Substitutions in a minibinder against a DUF6262 family protein

The target is a DUF6262 family protein from Actinomycetes.

Target sequence: MTRTRGQRTAVLAAAAKARSEAKTKAAERAIRTLVKRDVPVTFQAVQREAGVSHSFLYNQRDLRSRIEHLRSRSTPKSPSAITPDAESTLVHALTTERARLRKEHRAEIKALKEALEQAHGQIIALRRELEQRPRKRLED

Starting binder sequence: SGSSEEEAEEANREYLEREIRVIMPIADELEERGVSLEKILEVWDWLDSDETPQEILDALDIPVTAEELEEFRRRYMEALAAQ

Folding the sequences together gives this model.
């Protein structure tokens, strides 16, 4: 809150550069990991493994070219590469399970927050009731 | 002519400049609401993710709604995809 607009812009610019460098390194490691494990190198696989967006990968010409090259050369017609149904089924199942777990987690957090708010509201109401009572209980 | 390495470097520089230009108005809106720069950077990471708005709201105490966060991400992603 105390930074000037120029200082904020400089911080954001440095962050953009650092994020790009970190994402590039993460994508490179992801590609090596996928190749080593003999997993098809696809944009979706690199995105998931590296935690980077599709837009980032497409704008990084070297990474994009490498992914496209490895996809076409490293395992043409291999069981892993030529079974897009198996890969698609696995990705769909993992995506569905991740979505289900996130939905369950979000529901649990919501229920806990609602219970906490209800309990807190009851405490506030009881304290207000006590403050409005005549002070006869202390005299007894 | 065929100086593709120089074109790739220029494209990456242009991507970074575009990313900064896109994040600046979002950062301005968050700053007006009292969101610290540190939290703005975390929101920026969330904009790039596939996480729900509630996940960042649960992690950060920031004065924005889930609907506003979805609009921020939509605006961010569309601006980055444009030429």
């Amino acid at each position: 809150m105390t930074r000037t607009r120029g200082q904020r812009t400089a911080v954001l610019a440095a962050a953009a550069k650092a994020r790009s460098e970190a994402k590039t390194k993460a994508a490179e490691r992801a590609i090596r990991t996928l190749v080593k494990r003999d997993v098809p190198v696809t944009f979706q696989a690199v995105q998931r493994e590296a935690g980077v967006s599709h837009s980032f990968l497409y704008n990084q010409r070297d990474l994009r070219s490498r992914i496209e090259h490895l996809r076409s050369r490293s395992t043409p017609k291999s069981p892993s590469a030529i079974t897009p149904d198996a890969e698609s089924t696995l990705v769909h199942a993992l995506t569905t399970e991740r979505a289900r777990l996130r939905k369950e987690h979000r529901a649990e957090i919501k229920a806990l927050k609602e219970a906490l708010e209800q309990a807190h509201g009851q405490i506030i109401a009881l304290r207000r009731e006590l403050e409005q009572r005549p002070r006869k209980r202390l005299e007894d | 002519s065929g100086s593709s390495e120089e074109e790739a470097e220029e494209a990456n520089r242009e991507y970074l400049e575009r990313e900064i230009r896109v994040i600046m108005p979002i950062a301005d809106e968050l700053e007006e609401r009292g969101v610290s720069l540190e939290k703005i950077l975390e929101v920026w990471d969330w904009l790039d993710s596939d996480e729900t708005p509630q996940e960042i709201l649960d992690a950060l105490d920031i004065p924005v709604t889930a609907e506003e966060l979805e609009e921020f991400r939509r605006r961010y992603m569309e601006a980055l995809a444009a030429q």

All structures and binding effects described here were computed, not measured.

The first mutant carried M24D, in the binder's first helix, where the methionine only grazed target R8, T9 and L12. The predicted outcome for engagement of the target was an improvement. The aspartate formed salt bridges with target R5 and R8 and a backbone hydrogen bond with R8. A carboxylate probably suited this arginine-rich patch better than a loosely placed hydrophobic chain. This mutant became the parent sequence.

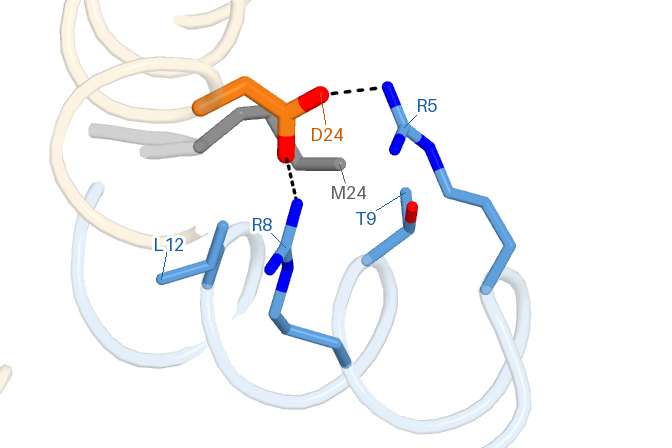
M24D beside target R5, R8, T9 and L12, with the old side chain in gray, the new one in orange and target residues in blue. These views use one predicted model apiece and draw its polar contacts as dashes; the text counts only contacts that most of the models share.

E31R, farther along the same helix, replaced a glutamate that lay against target R8 and formed a salt bridge with it. Its computed effect on binding was unfavorable. The arginine still touched R8, but the bridge was gone, as was binder D24's backbone hydrogen bond with R8. Placing one positive charge beside another was the likely cost. The parent was kept.

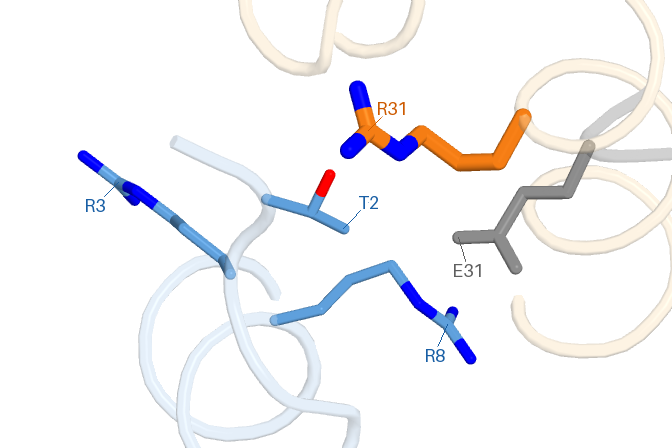
E31R with target T2, R3 and R8.

A82P changed a loop residue near the binder's C-terminus that had no lasting contact with the target. This form was predicted to perform better than the parent. The proline rested against target Y58, binder L80 gained a backbone hydrogen bond with target S55, and binder D24 gained a hydrogen bond with target T9. Proline restricts the backbone and fits well against aromatic rings, so it may have settled the tail onto the target. A82P was carried forward.

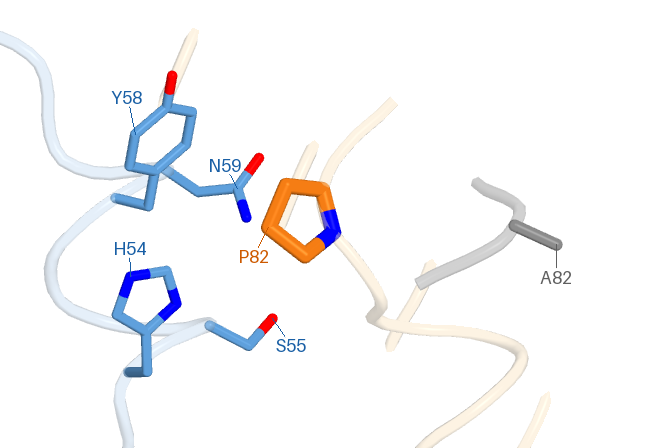
A82P with target H54, S55, Y58 and N59, the old binder superimposed on the new pose.

The next mutant was A27I/W44L/P82A. In the parent, A27 in the first helix touched target R8, W44 in the second lay across target L12, A16 and R19, and P82 met target Y58. The predicted outcome was a large loss. No reliable binding arrangement emerged, leaving no new contacts to interpret. Crowding at position 27 or loss of the proline might have contributed, but the substitutions could not be separated, and the mutant was dropped.

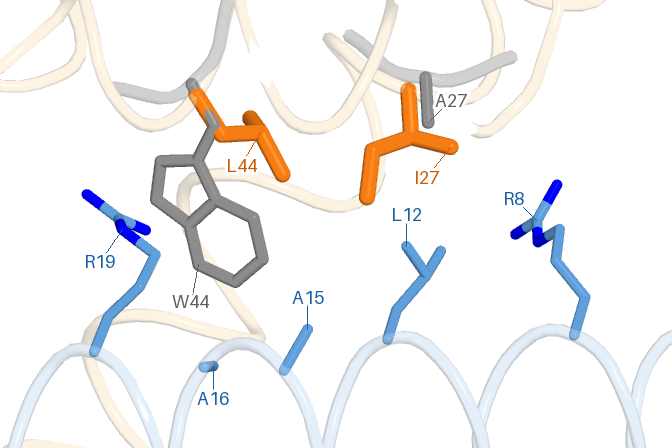
W44L and A27I with target R8, L12, A15, A16 and R19.

R18Y/A27D/P82G altered binder R18, which hydrogen-bonded from the first helix to target N59, along with the residues touching target R8 and Y58. The computed effect was strongly unfavorable, and again the binder could not be placed with confidence. A flexible glycine may have loosened the tail, though either helix substitution could also have been responsible. The parent stayed.

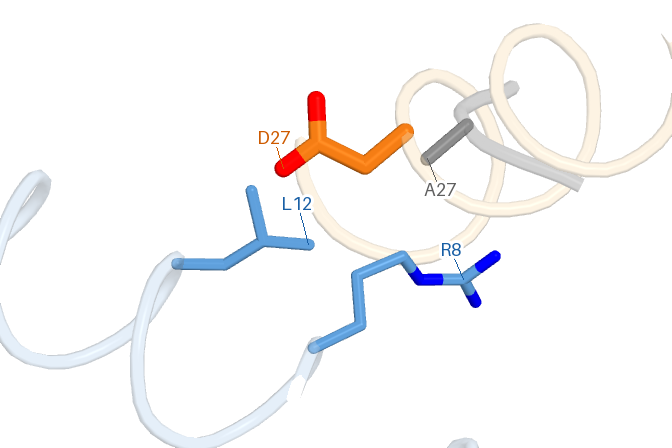
A27D with target R8 and L12, the mutant superimposed on the earlier design's pose.

In E7L/D24Q/A59S, the binder's E7, early in the first helix, had only brushed target R61. Its D24 had bonded with target R8 and T9, and A59 in its third helix had touched target R106. This form was expected to bind less well than the parent. The leucine settled against R61, but the glutamine lost the aspartate's bonds and the serine scarcely reached R106. Removing the charge at position 24 was a plausible cause, although it was not tested alone. None of these was retained.

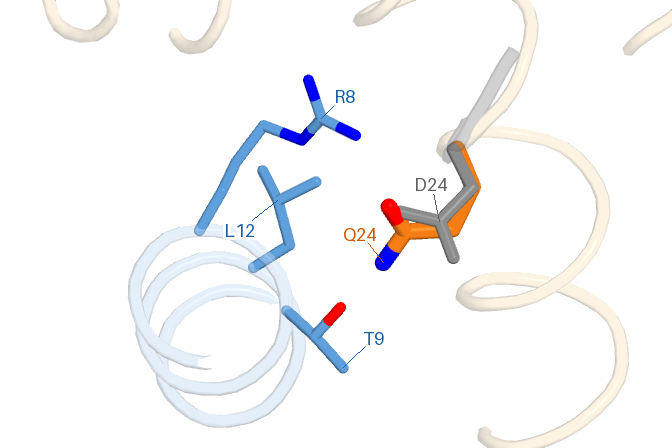
D24Q with target R8, T9 and L12.

D24E lengthened that same binder side chain, with its bonds to target R8 and T9, by one methylene. The predicted outcome was essentially no change. The glutamate kept those bonds, bridged to target R5 and touched target L12. Taken with the methionine and glutamine results, this suggested that negative charge mattered more here than exact length. The parent kept D24.

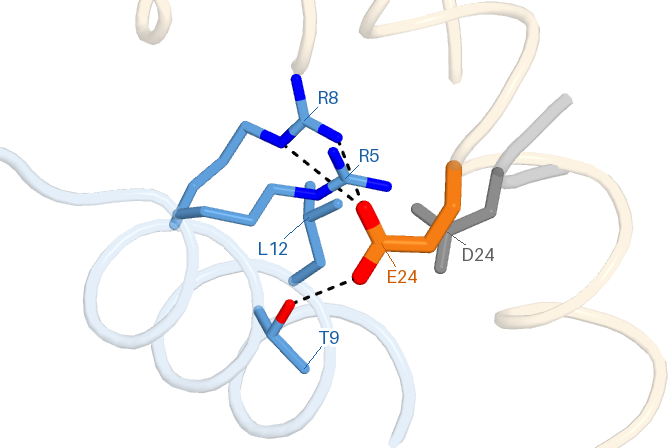
D24E with target R5, R8, T9 and L12.

A27F put an aromatic ring in place of the small binder residue next to target R8. Its modelled effect was unfavorable. The ring contacted target R8 and L12, but binder D24 lost its hydrogen bond to target T9, and binder D28 and D50 lost salt bridges to target R5 and R102. The extra bulk probably displaced polar pairings worth more than the surface it added. Alanine was retained.

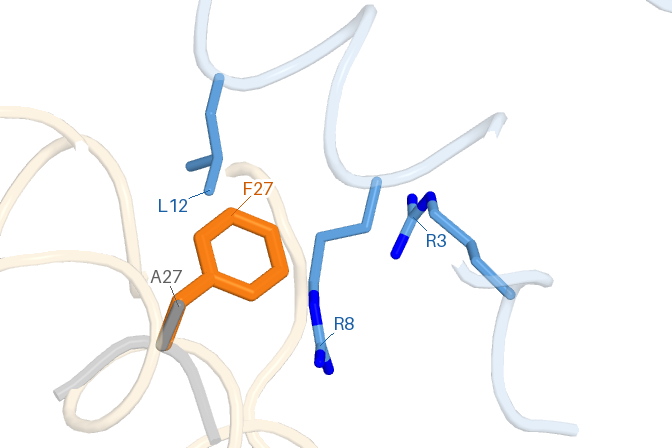
A27F with target R3, R8 and L12.

E19Q, in the middle of the binder's first helix, replaced a glutamate that formed a salt bridge with target R19. This form was predicted to perform worse than the parent. The glutamine made only glancing contact with target A16 and R19. Since the two side chains are nearly the same shape, the missing charge was the likely explanation. E19 stayed.

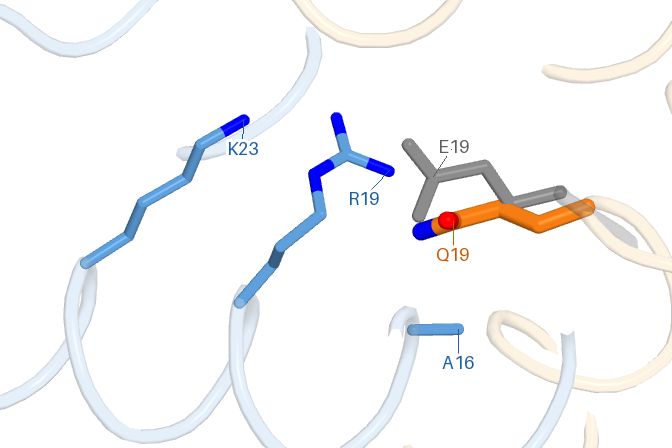
E19Q with target A16, R19 and K23.

A27Y/D48E/L80R involved three binder helices. A27 touched target R8, D48 in the second helix bridged to target R19 and K23, and L80 in the fourth made a backbone hydrogen bond with target S55. The predicted outcome was a large loss. The glutamate preserved its bridges and the tyrosine touched target R8 and L12, but the arginine lost the S55 bond and merely skimmed target S53. Binder D24 also lost its hydrogen bonds to target R8 and T9. Bulk at 27, as with A27F, and charge at 80 were both suspects. The mutant was set aside.

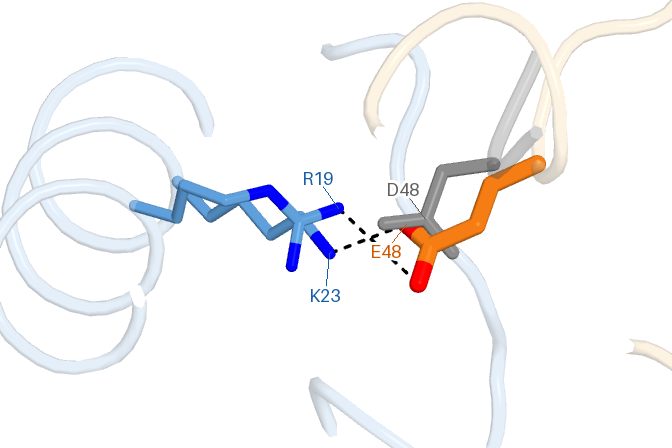
D48E with target R19 and K23, the old binder superimposed on the new pose.

L80K changed only the binder leucine whose backbone bonded to target S55. The computed effect was unfavorable. The lysine ended up near the like charge of target K23, and binder N12 and D24 lost hydrogen bonds to target S20, R8 and T9. Repulsion may have shifted the binder, which would explain how changing a side chain could disturb a backbone contact and distant bonds. Leucine was kept.

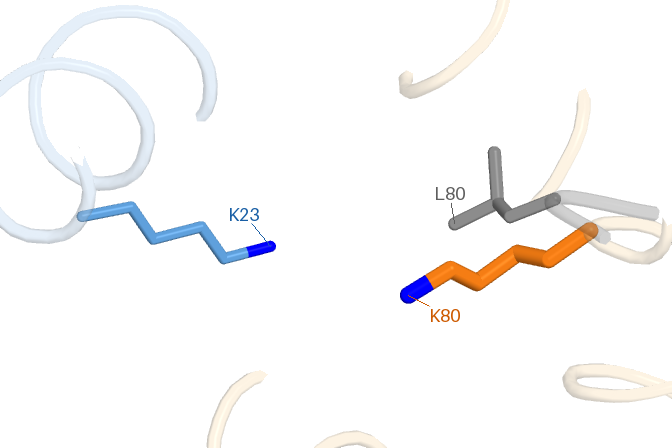
L80K with target K23, the old binder superimposed on the new pose.

Next came A11S/W44S/M77A. Binder A11, in the first helix, lightly touched target N59 and R61, W44 covered target L12, A16 and R19, and M77 in the fourth helix made no consistent target contact. This form was predicted to outperform the parent. S11 hydrogen-bonded to the backbone of target N59 and R61, and binder E14 gained a salt bridge with R61. S44 made little contact, A77 made no regular contact, and binder D48 lost its bridge to target R19. The new bonds around R61 may have outweighed the lost tryptophan surface, but no single substitution could be credited. All three entered the parent sequence.

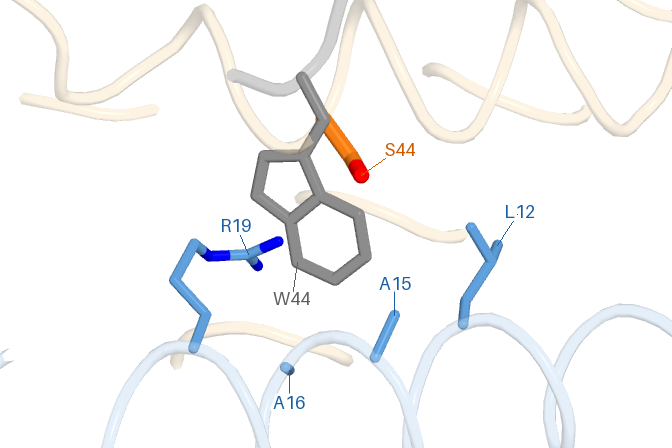
W44S with target L12, A15, A16 and R19.

L37E, in the binder's second helix, replaced a leucine nestled against target R3 and V11. The predicted outcome was a loss. The glutamate touched and hydrogen-bonded to target T2 instead, forming no salt bridge despite the nearby arginines. Nonpolar contact with the valine and the arginine's aliphatic stem was apparently more useful here than another acid. L37 remained.

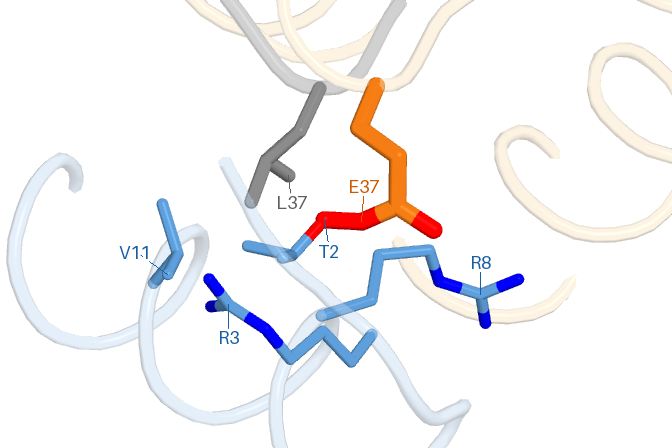
L37E with target T2, R3, R8 and V11.

A8G/S11L/E19M lay entirely in the binder's first helix, where A8 touched target D62, S11 bonded to the backbone of target N59 and R61, and E19 paired with target R19. The modelled effect was strongly unfavorable. The glycine hardly reached D62, while the leucine and methionine offered only nonpolar contact, with target R61 and A16 respectively. Binder E14 and E42 also lost bridges to target R61 and R106. Several lost polar bonds probably added up, and glycine may have weakened the helix. The parent was unchanged.

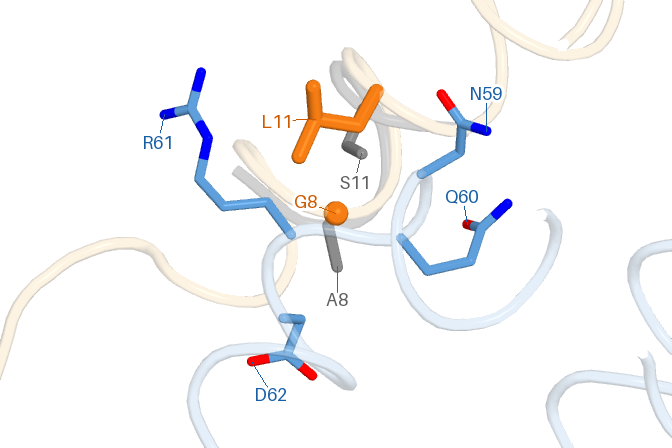
S11L and A8G with target N59, Q60, R61 and D62.

N12S/E14R/P82A changed two first-helix residues and the tail. Binder N12 had hydrogen-bonded to target S20 and Q60, E14 had bridged to target R61, and P82 had leaned on target Y58. This form was expected to bind far less well than the parent. The serine kept only the Q60 bond, neither the arginine nor the alanine held a target contact, and binder L80 lost its bond to target S55. Binder E7 picked up a bridge to R61, evidently too little to compensate. The blame could not be apportioned, and the mutant was discarded.

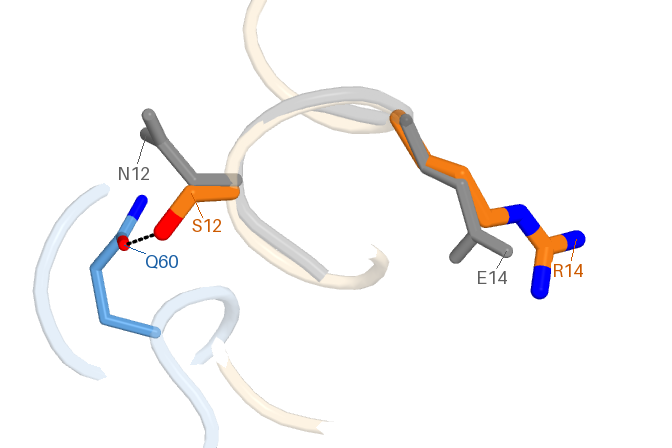
N12S and E14R with target Q60, the old binder superimposed on the new pose.

A8K lengthened the first-helix binder residue that touched target D62. Its computed effect on binding was about neutral. The lysine kept that contact and added a salt bridge with target E28. An exposed bridge can gain little once lost hydration and side-chain freedom are paid for, which may have been the case here. The parent kept A8.

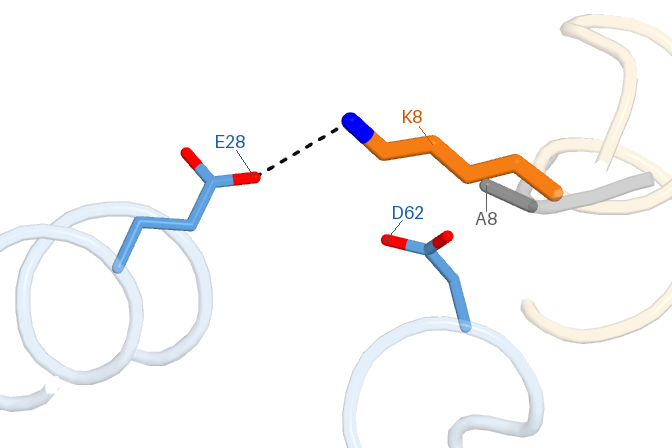
A8K with target E28 and D62.

E31F replaced the first-helix binder glutamate that was bridged to target R8. This form was predicted to perform on a par with the parent. The ring lay against R8, as did binder L37, while binder D24 lost its bonds to that arginine. Aromatic contact may have offset the lost ionic pairing. Together with E31R, this suggested that position 31 did not require negative charge but tolerated positive charge poorly. The substitution was not adopted.

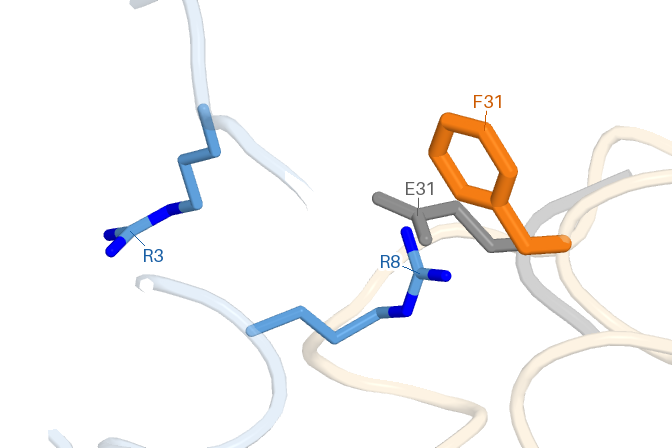
E31F with target R3 and R8.

The best design overall therefore carried A11S/M24D/W44S/M77A/A82P. It was predicted to bind far better than the starting design, with a confidently modelled interface.

Final binder sequence: SGSSEEEAEESNREYLEREIRVIDPIADELEERGVSLEKILEVSDWLDSDETPQEILDALDIPVTAEELEEFRRRYAEALAPQ

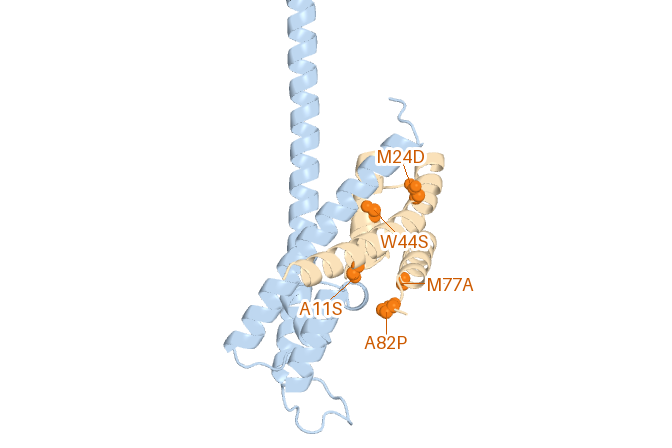
The final complex, with the target in pale blue, the binder in pale orange and side chains that differ from the start as orange spheres.

The predictions favor a binder that meets this target's basic residues with well-placed acids. The clearest cases were aspartate or glutamate at binder position 24, facing target R8, and glutamate at 19, facing target R19. Binder D28, D45 and D48 added salt bridges whose individual worth was not tested. Between the charges, the predictions favor a small alanine at binder position 27 and nonpolar leucine at 37, while binder L16, I20, I23 and L41 covered the target helix from V11 to K17. Position 31 accepted glutamate or phenylalanine, and the large tryptophan at 44 was dispensable, at least alongside A11S and M77A.

Around target S55 to R61, the predictions favor proline at binder position 82 against target Y58, with leucine at 80. They also support keeping binder S11, N12, E14 and R18 for polar bonds to target N59, Q60 and R61, though that evidence came only from combined substitutions. They argue against positive charge at binder positions 31 and 80, bulk at 27, an acid at 37, and neutral replacements for the acids at 19 and 24.